# Questions and answers on a two-helix binder for a MerR family regulator

Target, a MerR family transcriptional regulator from Actinomycetes (possibly one domain of it): MTRYVLARQAPVPLLTVAQFAAATGLNPHEVTRLVALGLLDAVAGSAGPVLPATQRARAARITRLRAGLGLNYTALGVVLDLLERIEQLQAALRAERSDRNGQWR

Starting binder, a 75-residue minibinder: PSKKEQKKNLKKFIMWLAKRYDEIQEEIIKVKRRIKESGGSSSSEEVKKDRKLLAYALRINKKIAKLIIFLIKNN

This is the structural model for those sequences.
């Protein structure tokens, strides 16, 4: 079941598939495929799906990981989810003031 | 990139994951110590936060370990 993102509240620019493709160096079919696979988040627009401009960094990361590591899209989804969860955890640990300044490895 | 280069990048990524695992493990130890030092009241807001944080950190490190094993097996 495809999950729609209901994060549309910020003054973040929304890009059409064509605009997003141009901004990321992907062709529009690749953008559409990544949305269909759930690797990019899009919201419904009046003339079709639109993507928050913040998704450009995610697209670049997808491109680098896929090309650099040779991962299939299933493995890529797992890696991307885990990387986000690691960042969220480390941010939460910093908020608890258990980290004094040094990010130990 | 070539397959040889992809293999080098994969090794670097595995090492990066292992570093994240070790860092999170250090934080797990700190959180466990905080829970122990708080005197054991399960209704304390600070203990409740620390228990949630501990559970999440353990889950994430388990996922990191599984991903590392998967990546090694699928060179």
């Amino acid at each position: 079941m495809t999950r729609y993102v209901l994060a549309r509240q910020a003054p973040v620019p929304l890009l059409t598939v064509a605009q997003f493709a141009a901004a990321t160096g992907l062709n529009p079919h690749e953008v559409t495929r990544l949305v269909a696979l759930g690797l990019l988040d899009a919201v419904a627009g009046s003339a079709g799906p639109v993507l928050p401009a913040t998704q450009r960094a995610r697209a670049a990361r997808i491109t680098r990981l896929r090309a650099g590591l040779g991962l299939n899209y299933t493995a890529l989804g797992v890696v991307l989810d885990l990387l986000e969860r690691i960042e969220q955890l480390q941010a939460a640990l910093r908020a608890e003031r258990s980290d004094r300044n040094g990010q130990w490895r | 990139p070539s397959k040889k280069e992809q293999k080098k990048n994969l090794k670097k990524f595995i090492m990066w994951l292992a570093k994240r695992y070790d860092e999170i493990q250090e934080e797990i130890i700190k959180v466990k110590r905080r829970i122990k030092e708080s005197g054991g009241s399960s209704s304390s807001e600070e203990v409740k936060k620390d228990r949630k944080l501990l559970a999440y950190a353990l889950r994430i490190n388990k996922k990191i370990a599984k991903l590392i094993i998967f990546l090694i097996k699928n060179n």

The site on the target is mostly helical, with a short loop at Gly70 and Leu71. Its greasy part is formed by target residues Leu69, Val79, Leu82, Leu83, Ile86, Leu89 and Leu93. Around these lie polar and charged residues, among them Arg85, Gln88, Gln90, Glu96 and Arg100, while Ala67 and Gly68 offer exposed backbone.

The binder lays two helices on this surface. From helix 1, Phe13, Trp16 and Ile24 reach the greasy residues, and the side chains of Gln6 and Asn9 hydrogen-bond to the backbone of target Ala67 and Gly68. From helix 2, Leu53, Ile60, Ile64 and Leu67 cover the other side.

Everything told here, structures and outcomes alike, is a model's prediction and not a laboratory result. Each variant is built on the running best, meaning the design predicted to be strongest so far, and is compared with it.

## 1. p.Ser41Gly

Q: Ser41 sits in the loop between the binder's helices and has no steady contact with the target. True or false: p.Ser41Gly is predicted to cost the binder some of its binding.

A: False; binding is predicted to be retained, and the running best stays as it was. Gly41 touches nothing on the target either. Binder Leu10 loses its contact with target Leu69 in this model, but the ranking hardly moves. A small change this far from the target probably has little to act on.

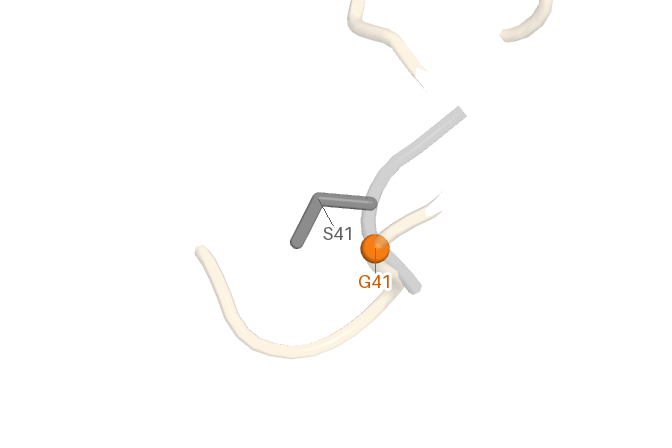
Close-up of p.Ser41Gly, with the old side chain in gray and the new one in orange; target residues are drawn in blue in these close-ups, but none is near enough to appear here. Each close-up shows one of several predicted models, with close polar atoms joined by dashes; the description keeps to bonds found in a majority of the models.

## 2. p.Arg20Lys

Q: Arg20, on helix 1, packs against target Ile86. Is p.Arg20Lys expected to increase the affinity of the binder for the target?

A: Yes, an increase is predicted, and Lys20 is carried forward. Lys20 gives up the contact with Ile86 and hydrogen-bonds to target Gln90 instead. The positive charge is kept, so the likely gain is a polar partner for a polar group, in place of a greasy one.

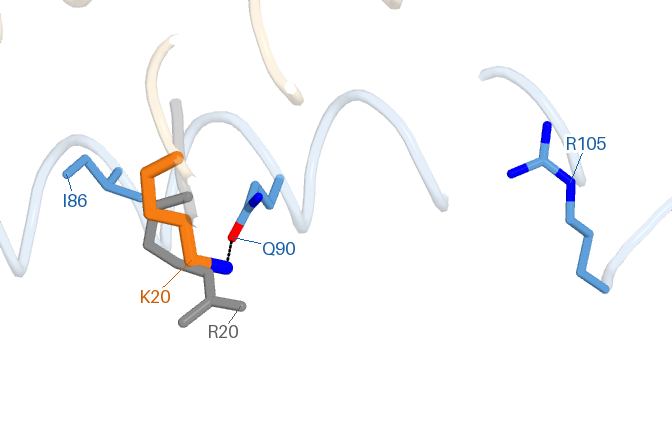
Close-up of p.Arg20Lys near target residues Ile86, Gln90 and Arg105.

## 3. p.Arg34Ser

Q: Arg34, near the end of helix 1, lies against target Arg100, so two positive charges sit close together. Were the binder to carry p.Arg34Ser, how would it be predicted to fare relative to the running best?

A: Likely on par, so Arg34 stays. Ser34 removes the like charge and hydrogen-bonds to Arg100, but it is smaller and covers less. These effects may offset each other. Binder Phe70 also loses its contact with target Ala75 in this model.

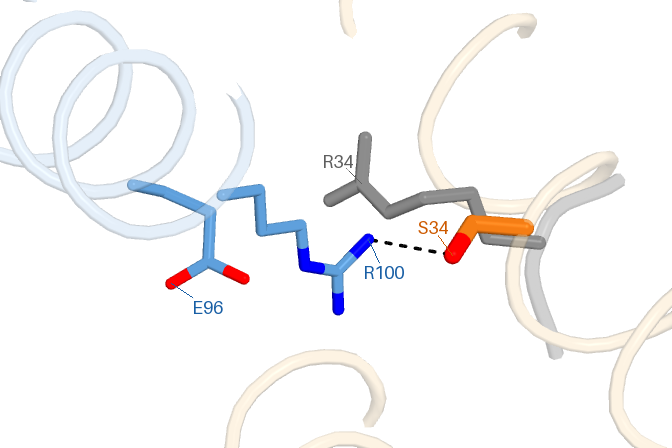
Close-up of p.Arg34Ser near target residues Glu96 and Arg100.

## 4. p.Tyr56Arg

Q: Tyr56, on helix 2, hydrogen-bonds to target Gln88 and packs on target Leu89. If we make p.Tyr56Arg, do we lose predicted affinity?

A: No, predicted affinity is kept, though the variant does not replace the running best. Arg56 still packs on Leu89 but no longer bonds to Gln88. The long arginine chain can probably cover a leucine about as well as the tyrosine ring does, which would make the lost hydrogen bond affordable.

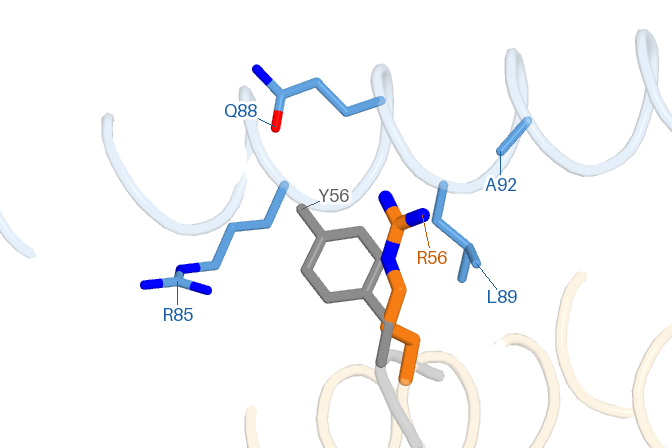
Close-up of p.Tyr56Arg near target residues Arg85, Gln88, Leu89 and Ala92.

## 5. p.Pro1Phe/p.Tyr56Arg/p.Phe70Met

Q: Pro1, in the loop before helix 1, packs on target Ala67. Tyr56 has the contacts just described, and Phe70, late in helix 2, packs on target Ala75. True or false: p.Pro1Phe/p.Tyr56Arg/p.Phe70Met is predicted to cost the binder some of its binding.

A: False; it is predicted to gain binding, and all three changes are carried forward. Phe1 now covers both Ala67 and Gly68, Arg56 keeps to Leu89, and Met70 only grazes Ala75. Since p.Tyr56Arg alone made no difference earlier, the gain probably needs one or both of the other changes. The wider reach of Phe1 is a plausible source, but nothing isolates it.

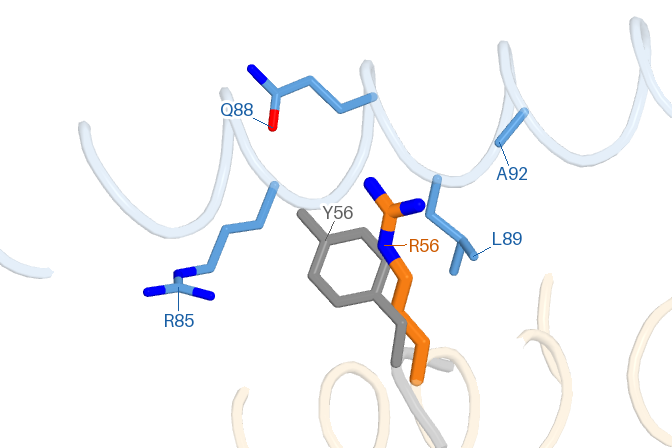
Close-up of p.Tyr56Arg, one of the three changes, near target residues Arg85, Gln88, Leu89 and Ala92.

## 6. p.Glu23Thr/p.Glu27Gln/p.Ala57Ser

Q: On helix 1, Glu23 hydrogen-bonds to target Gln90, while Glu27 packs on target Leu93 and forms a salt bridge with target Arg97. On helix 2, Ala57 packs on target Leu89. Is p.Glu23Thr/p.Glu27Gln/p.Ala57Ser expected to increase the affinity of the binder for the target?

A: No; a decrease is predicted, and the running best stands. Thr23 finds no steady partner, Gln27 keeps Leu93 but loses the salt bridge, and Ser57 hardly meets Leu89. Neutral glutamine cannot pair with Arg97 as charged glutamate does, which may be part of the loss. The three changes came together, so their shares are unknown.

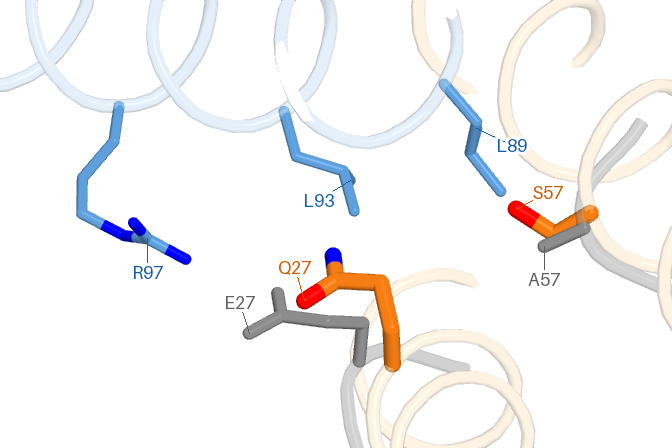
Close-up of p.Glu27Gln and p.Ala57Ser near target residues Leu89, Leu93 and Arg97.

## 7. p.Ile24Val/p.Glu46Tyr/p.Leu71Val

Q: Ile24, on helix 1, packs on target Leu89. On helix 2, Glu46 just brushes target Gln103, and binder Leu71 just brushes target Leu71. Were the binder to carry p.Ile24Val/p.Glu46Tyr/p.Leu71Val, how would it be predicted to fare relative to the running best?

A: Likely worse, so none of the changes is kept. Val24 still meets Leu89, Tyr46 packs on target Arg100 and hydrogen-bonds to it through its own backbone, and Val71 has no steady contact. Elsewhere, Leu10 regains target Leu69 and Ile60 reaches target Ile86, but Phe13 loses target Leu83 and Lys20 loses its hydrogen bond to target Gln90. Those two losses may outweigh the gains; which change causes them is unclear.

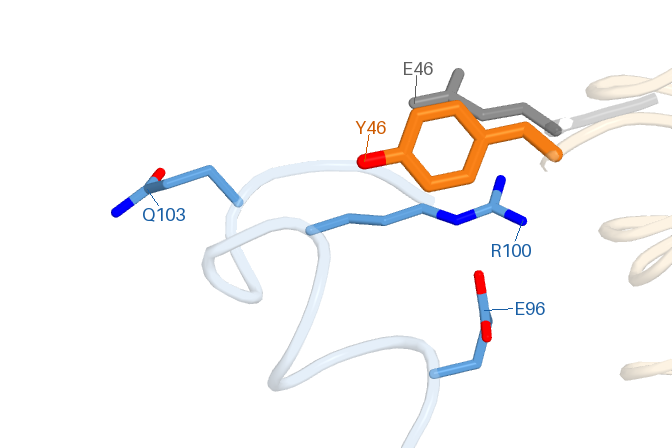
Close-up of p.Glu46Tyr near target residues Glu96, Arg100 and Gln103.

## 8. p.Glu23Asp

Q: Glu23, on helix 1, hydrogen-bonds to target Gln90. If we make p.Glu23Asp, do we lose predicted affinity?

A: No, predicted affinity is kept, and Glu23 stays in the running best. Asp23 has the same charge on a shorter side chain, and the steady contact with Gln90 disappears. That one hydrogen bond therefore seems to contribute little by itself.

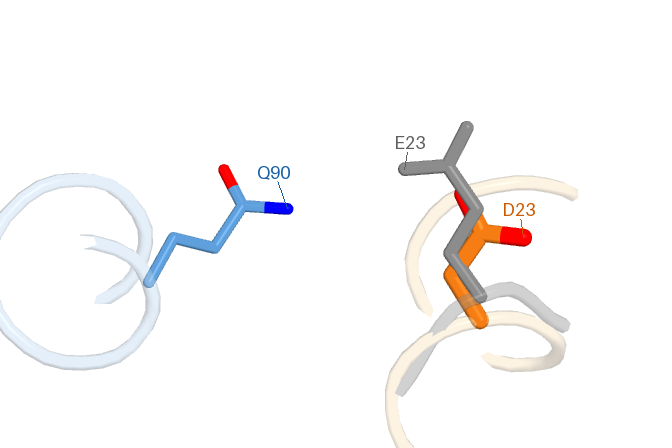
Close-up of p.Glu23Asp near target residue Gln90.

## 9. p.Asn74Gln

Q: Asn74, almost at the end of helix 2, has no steady contact with the target. True or false: p.Asn74Gln is predicted to cost the binder some of its binding.

A: False; binding is predicted to be retained, and the running best is unchanged. The longer Gln74 lightly touches target Gly70, Leu71, Asn72 and Ala75. Contacts this slight probably add too little to matter.

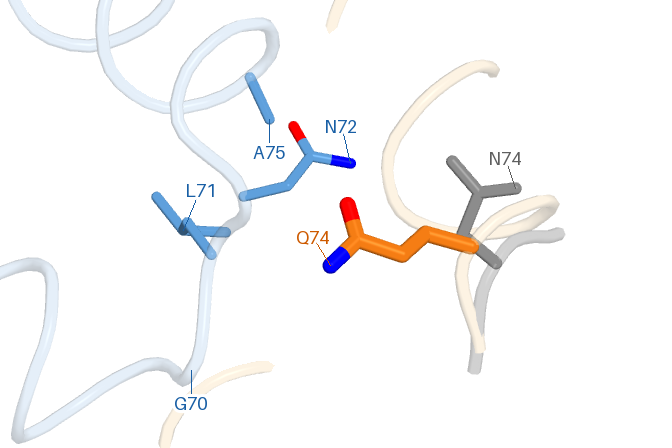
Close-up of p.Asn74Gln near target residues Gly70, Leu71, Asn72 and Ala75.

## 10. p.Leu10Met/p.Leu67Val

Q: Leu10, on helix 1, has only a faint touch on target Leu69 and Leu71. Leu67, on helix 2, packs on target Val79 and Leu82. Is p.Leu10Met/p.Leu67Val expected to increase the affinity of the binder for the target?

A: Yes, an increase is predicted, and both changes are carried forward. Met10 packs firmly on Leu69, while the smaller Val67 keeps Leu82 and lets go of Val79. Nearby, Lys63 gains a salt bridge with target Asp81, and Gln6 loses its contact with target Gly70. The better greasy contact and the new charge pair may both help, but the two changes are not separated.

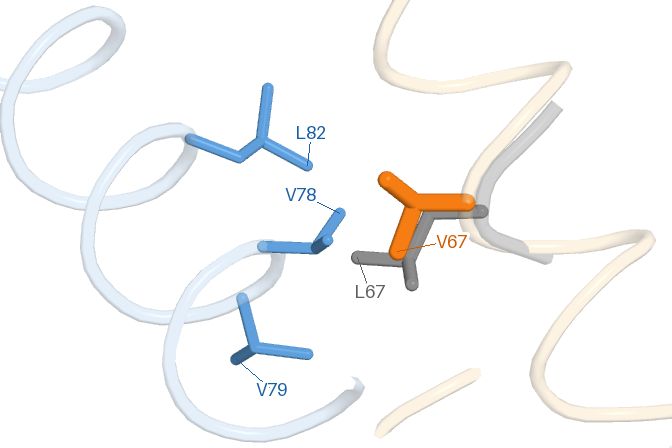
Close-up of p.Leu67Val near target residues Val78, Val79 and Leu82.

## 11. p.Lys52Arg

Q: Lys52, on helix 2, has no steady contact with the target. Were the binder to carry p.Lys52Arg, how would it be predicted to fare relative to the running best?

A: Likely on par, so Lys52 remains. Arg52 has no steady contact either, and the positive charge is the same, which leaves little reason for a shift.

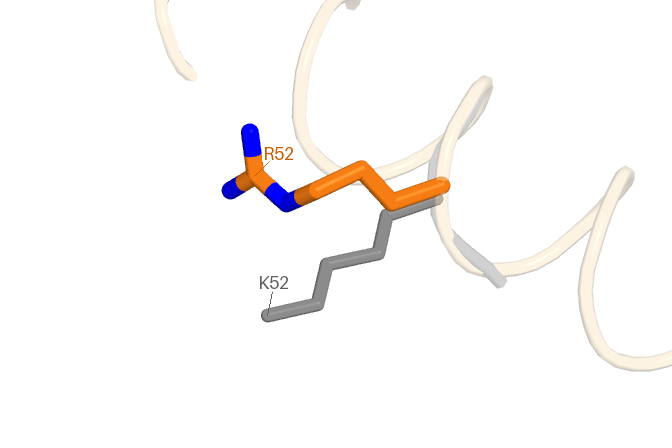
Close-up of p.Lys52Arg, with no target residue near enough to be drawn.

## 12. p.Lys30Asp

Q: Lys30, on helix 1, also has no steady contact with the target. If we make p.Lys30Asp, do we lose predicted affinity?

A: No, predicted affinity is kept, and the running best stays. Asp30 reverses the charge yet still meets nothing on the target. At this position, even the sign of the charge seems to matter little.

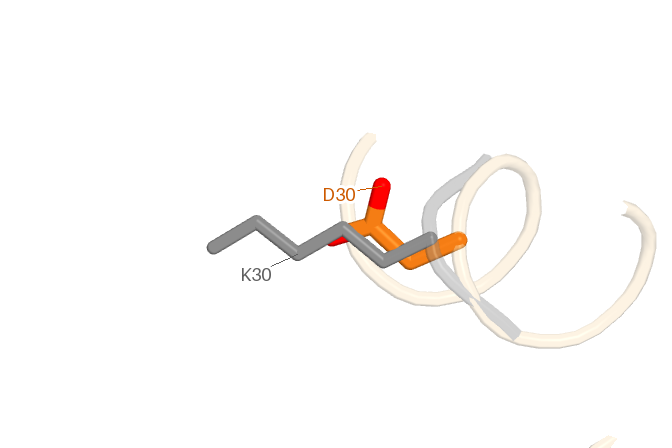
Close-up of p.Lys30Asp, with no target residue near enough to be drawn.

## 13. p.Ile29Thr

Q: Ile29, on helix 1, has no steady contact with the target. True or false: p.Ile29Thr is predicted to cost the binder some of its binding.

A: False; binding is predicted to be retained, without displacing the running best. Thr29 is more polar than isoleucine but equally out of touch with the target, so the interface is probably indifferent to it.

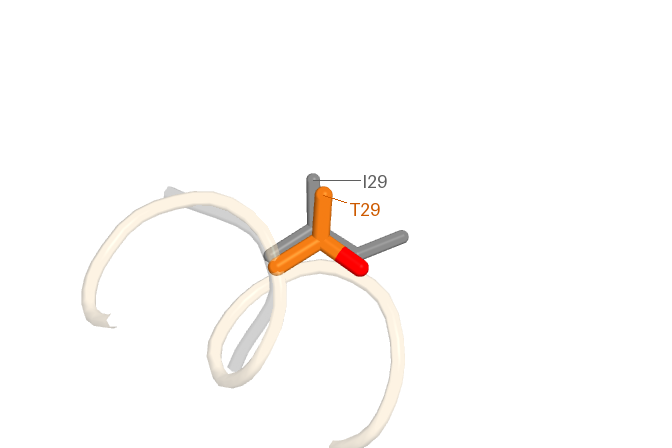
Close-up of p.Ile29Thr, with no target residue near enough to be drawn.

## 14. p.Gly40Pro/p.Lys49Leu

Q: Gly40, in the loop between the helices, has no steady contact with the target, and Lys49, on helix 2, only skims target Glu96. Is p.Gly40Pro/p.Lys49Leu expected to increase the affinity of the binder for the target?

A: No; no change is predicted, and neither change is kept. Pro40 stays clear of the target, while Leu49 packs on Glu96. Leucine offers that acidic residue no opposite charge, which may be why the added contact brings no benefit.

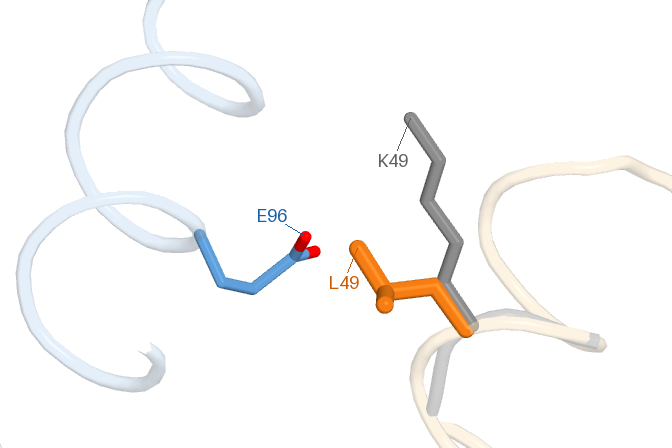
Close-up of p.Lys49Leu near target residue Glu96.

## 15. p.Phe1Trp/p.Leu53Met/p.Ile64Trp

Q: Phe1 packs on target Ala67 and Gly68. On helix 2, Leu53 packs on target Leu93 and Glu96, and Ile64 on target Leu82 and Ile86. Were the binder to carry p.Phe1Trp/p.Leu53Met/p.Ile64Trp, how would it be predicted to fare relative to the running best?

A: Likely far worse, so all three are dropped. Trp1 and Trp64 keep the contacts of the residues they replace, and Met53 trades Glu96 for target Ala92. Lys20 and Glu23, however, both lose their hydrogen bonds to target Gln90. A tryptophan is much larger than an isoleucine, so crowding at position 64 is one possible cause, though the variant cannot single it out.

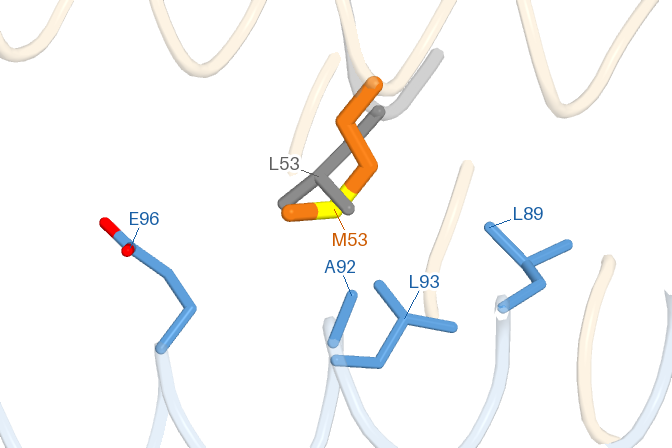
Close-up of p.Leu53Met near target residues Leu89, Ala92, Leu93 and Glu96.

## 16. p.Lys49Leu/p.Arg51Lys

Q: Lys49 skims target Glu96, as before, and Arg51, also on helix 2, has no steady contact with the target. If we make p.Lys49Leu/p.Arg51Lys, do we lose predicted affinity?

A: No, predicted affinity is kept, and the running best holds. Leu49 again packs on Glu96, and Lys51 touches nothing steadily. Arg56 gains a hydrogen bond to the backbone of target Gln88, yet the ranking does not improve. The contacts alone do not show why.

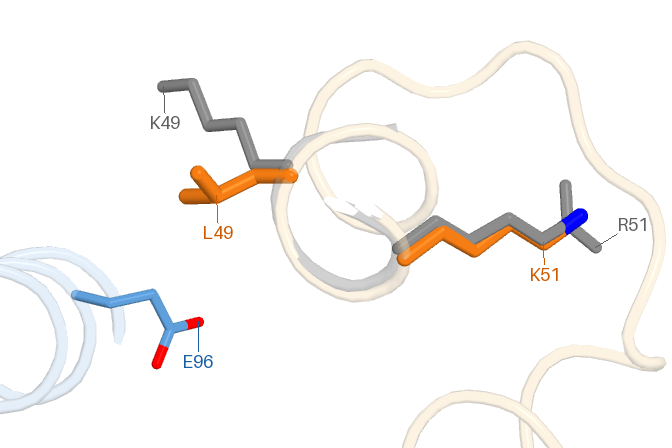
Close-up of p.Lys49Leu and p.Arg51Lys near target residue Glu96.

## 17. p.Phe1Trp/p.Gln6Phe/p.Arg34Lys

Q: Phe1 packs on target Ala67 and Gly68. On helix 1, Gln6 hydrogen-bonds to the backbone of Ala67 and packs on target Leu69, and Arg34 packs on target Arg100 despite the like charge. True or false: p.Phe1Trp/p.Gln6Phe/p.Arg34Lys is predicted to cost the binder some of its binding.

A: True, a loss of binding is predicted, and the running best stands. Trp1 hydrogen-bonds to the backbone of Ala67 but no longer covers Gly68. Phe6 packs on Gly68, Leu69 and Gly70, and Lys34 keeps the like charge near Arg100 without the packing. Phenylalanine's side chain cannot replace glutamine's hydrogen bond, which may contribute, but the changes are not separated.

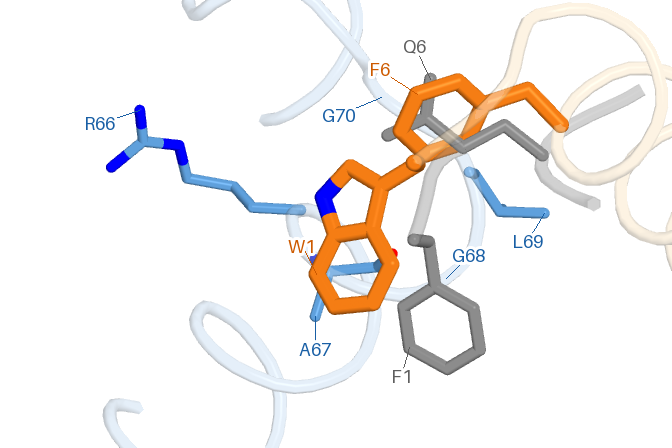
Close-up of p.Gln6Phe and p.Phe1Trp near target residues Arg66, Ala67, Gly68, Leu69 and Gly70.

## The overall best

The best design overall carries p.Pro1Phe, p.Leu10Met, p.Arg20Lys, p.Tyr56Arg, p.Leu67Val and p.Phe70Met. It is predicted to be far better than the starting binder.

Final binder: FSKKEQKKNMKKFIMWLAKKYDEIQEEIIKVKRRIKESGGSSSSEEVKKDRKLLARALRINKKIAKVIIMLIKNN

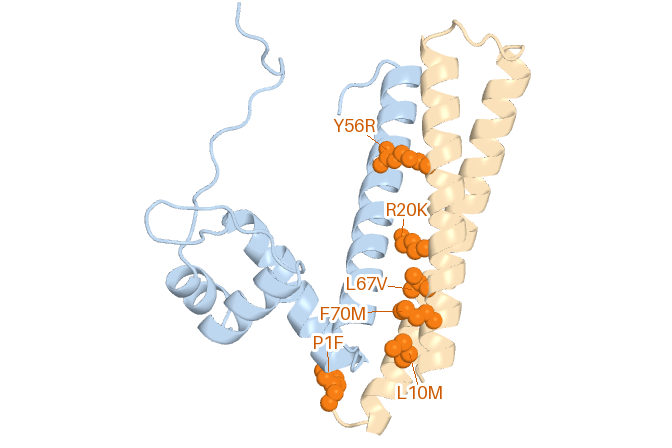
The whole final complex, with the target in pale blue, the binder in pale orange, and the side chains that differ from the start as orange spheres.

## What this target wants from a binder

The predictions favor a greasy core along both binder helices. Phe13, Trp16 and Ile24 on helix 1, and Leu53, Ile60, Ile64 and Val67 on helix 2, meet the target's leucines, valine and isoleucine. Methionine at position 10 and valine at 67 arrived together in a favorable variant, so their separate worth is open.

At the rim, the predictions favor side chains matched to their neighbors. Lysine at 20, tested alone, suits Gln90. Glu27 faces Arg97 and Lys63 faces Asp81, both sensible charge pairs. Gln6 and Asn9 use the exposed backbone near Ala67 and Gly68. Position 23 is more forgiving, since aspartate there costs nothing by prediction, and position 56 accepts tyrosine or arginine over Leu89.

At position 1, phenylalanine belongs to a favorable variant, while tryptophan appears only in two unfavorable ones, always with other changes. It is prudent, though not proven, to avoid tryptophan at 1 and 64, phenylalanine at 6, and the combined loss of Glu23 and Glu27. Positions 29, 30, 41 and 52, which lack steady contacts, tolerated the single changes tried, so effort is better spent where the binder meets the target.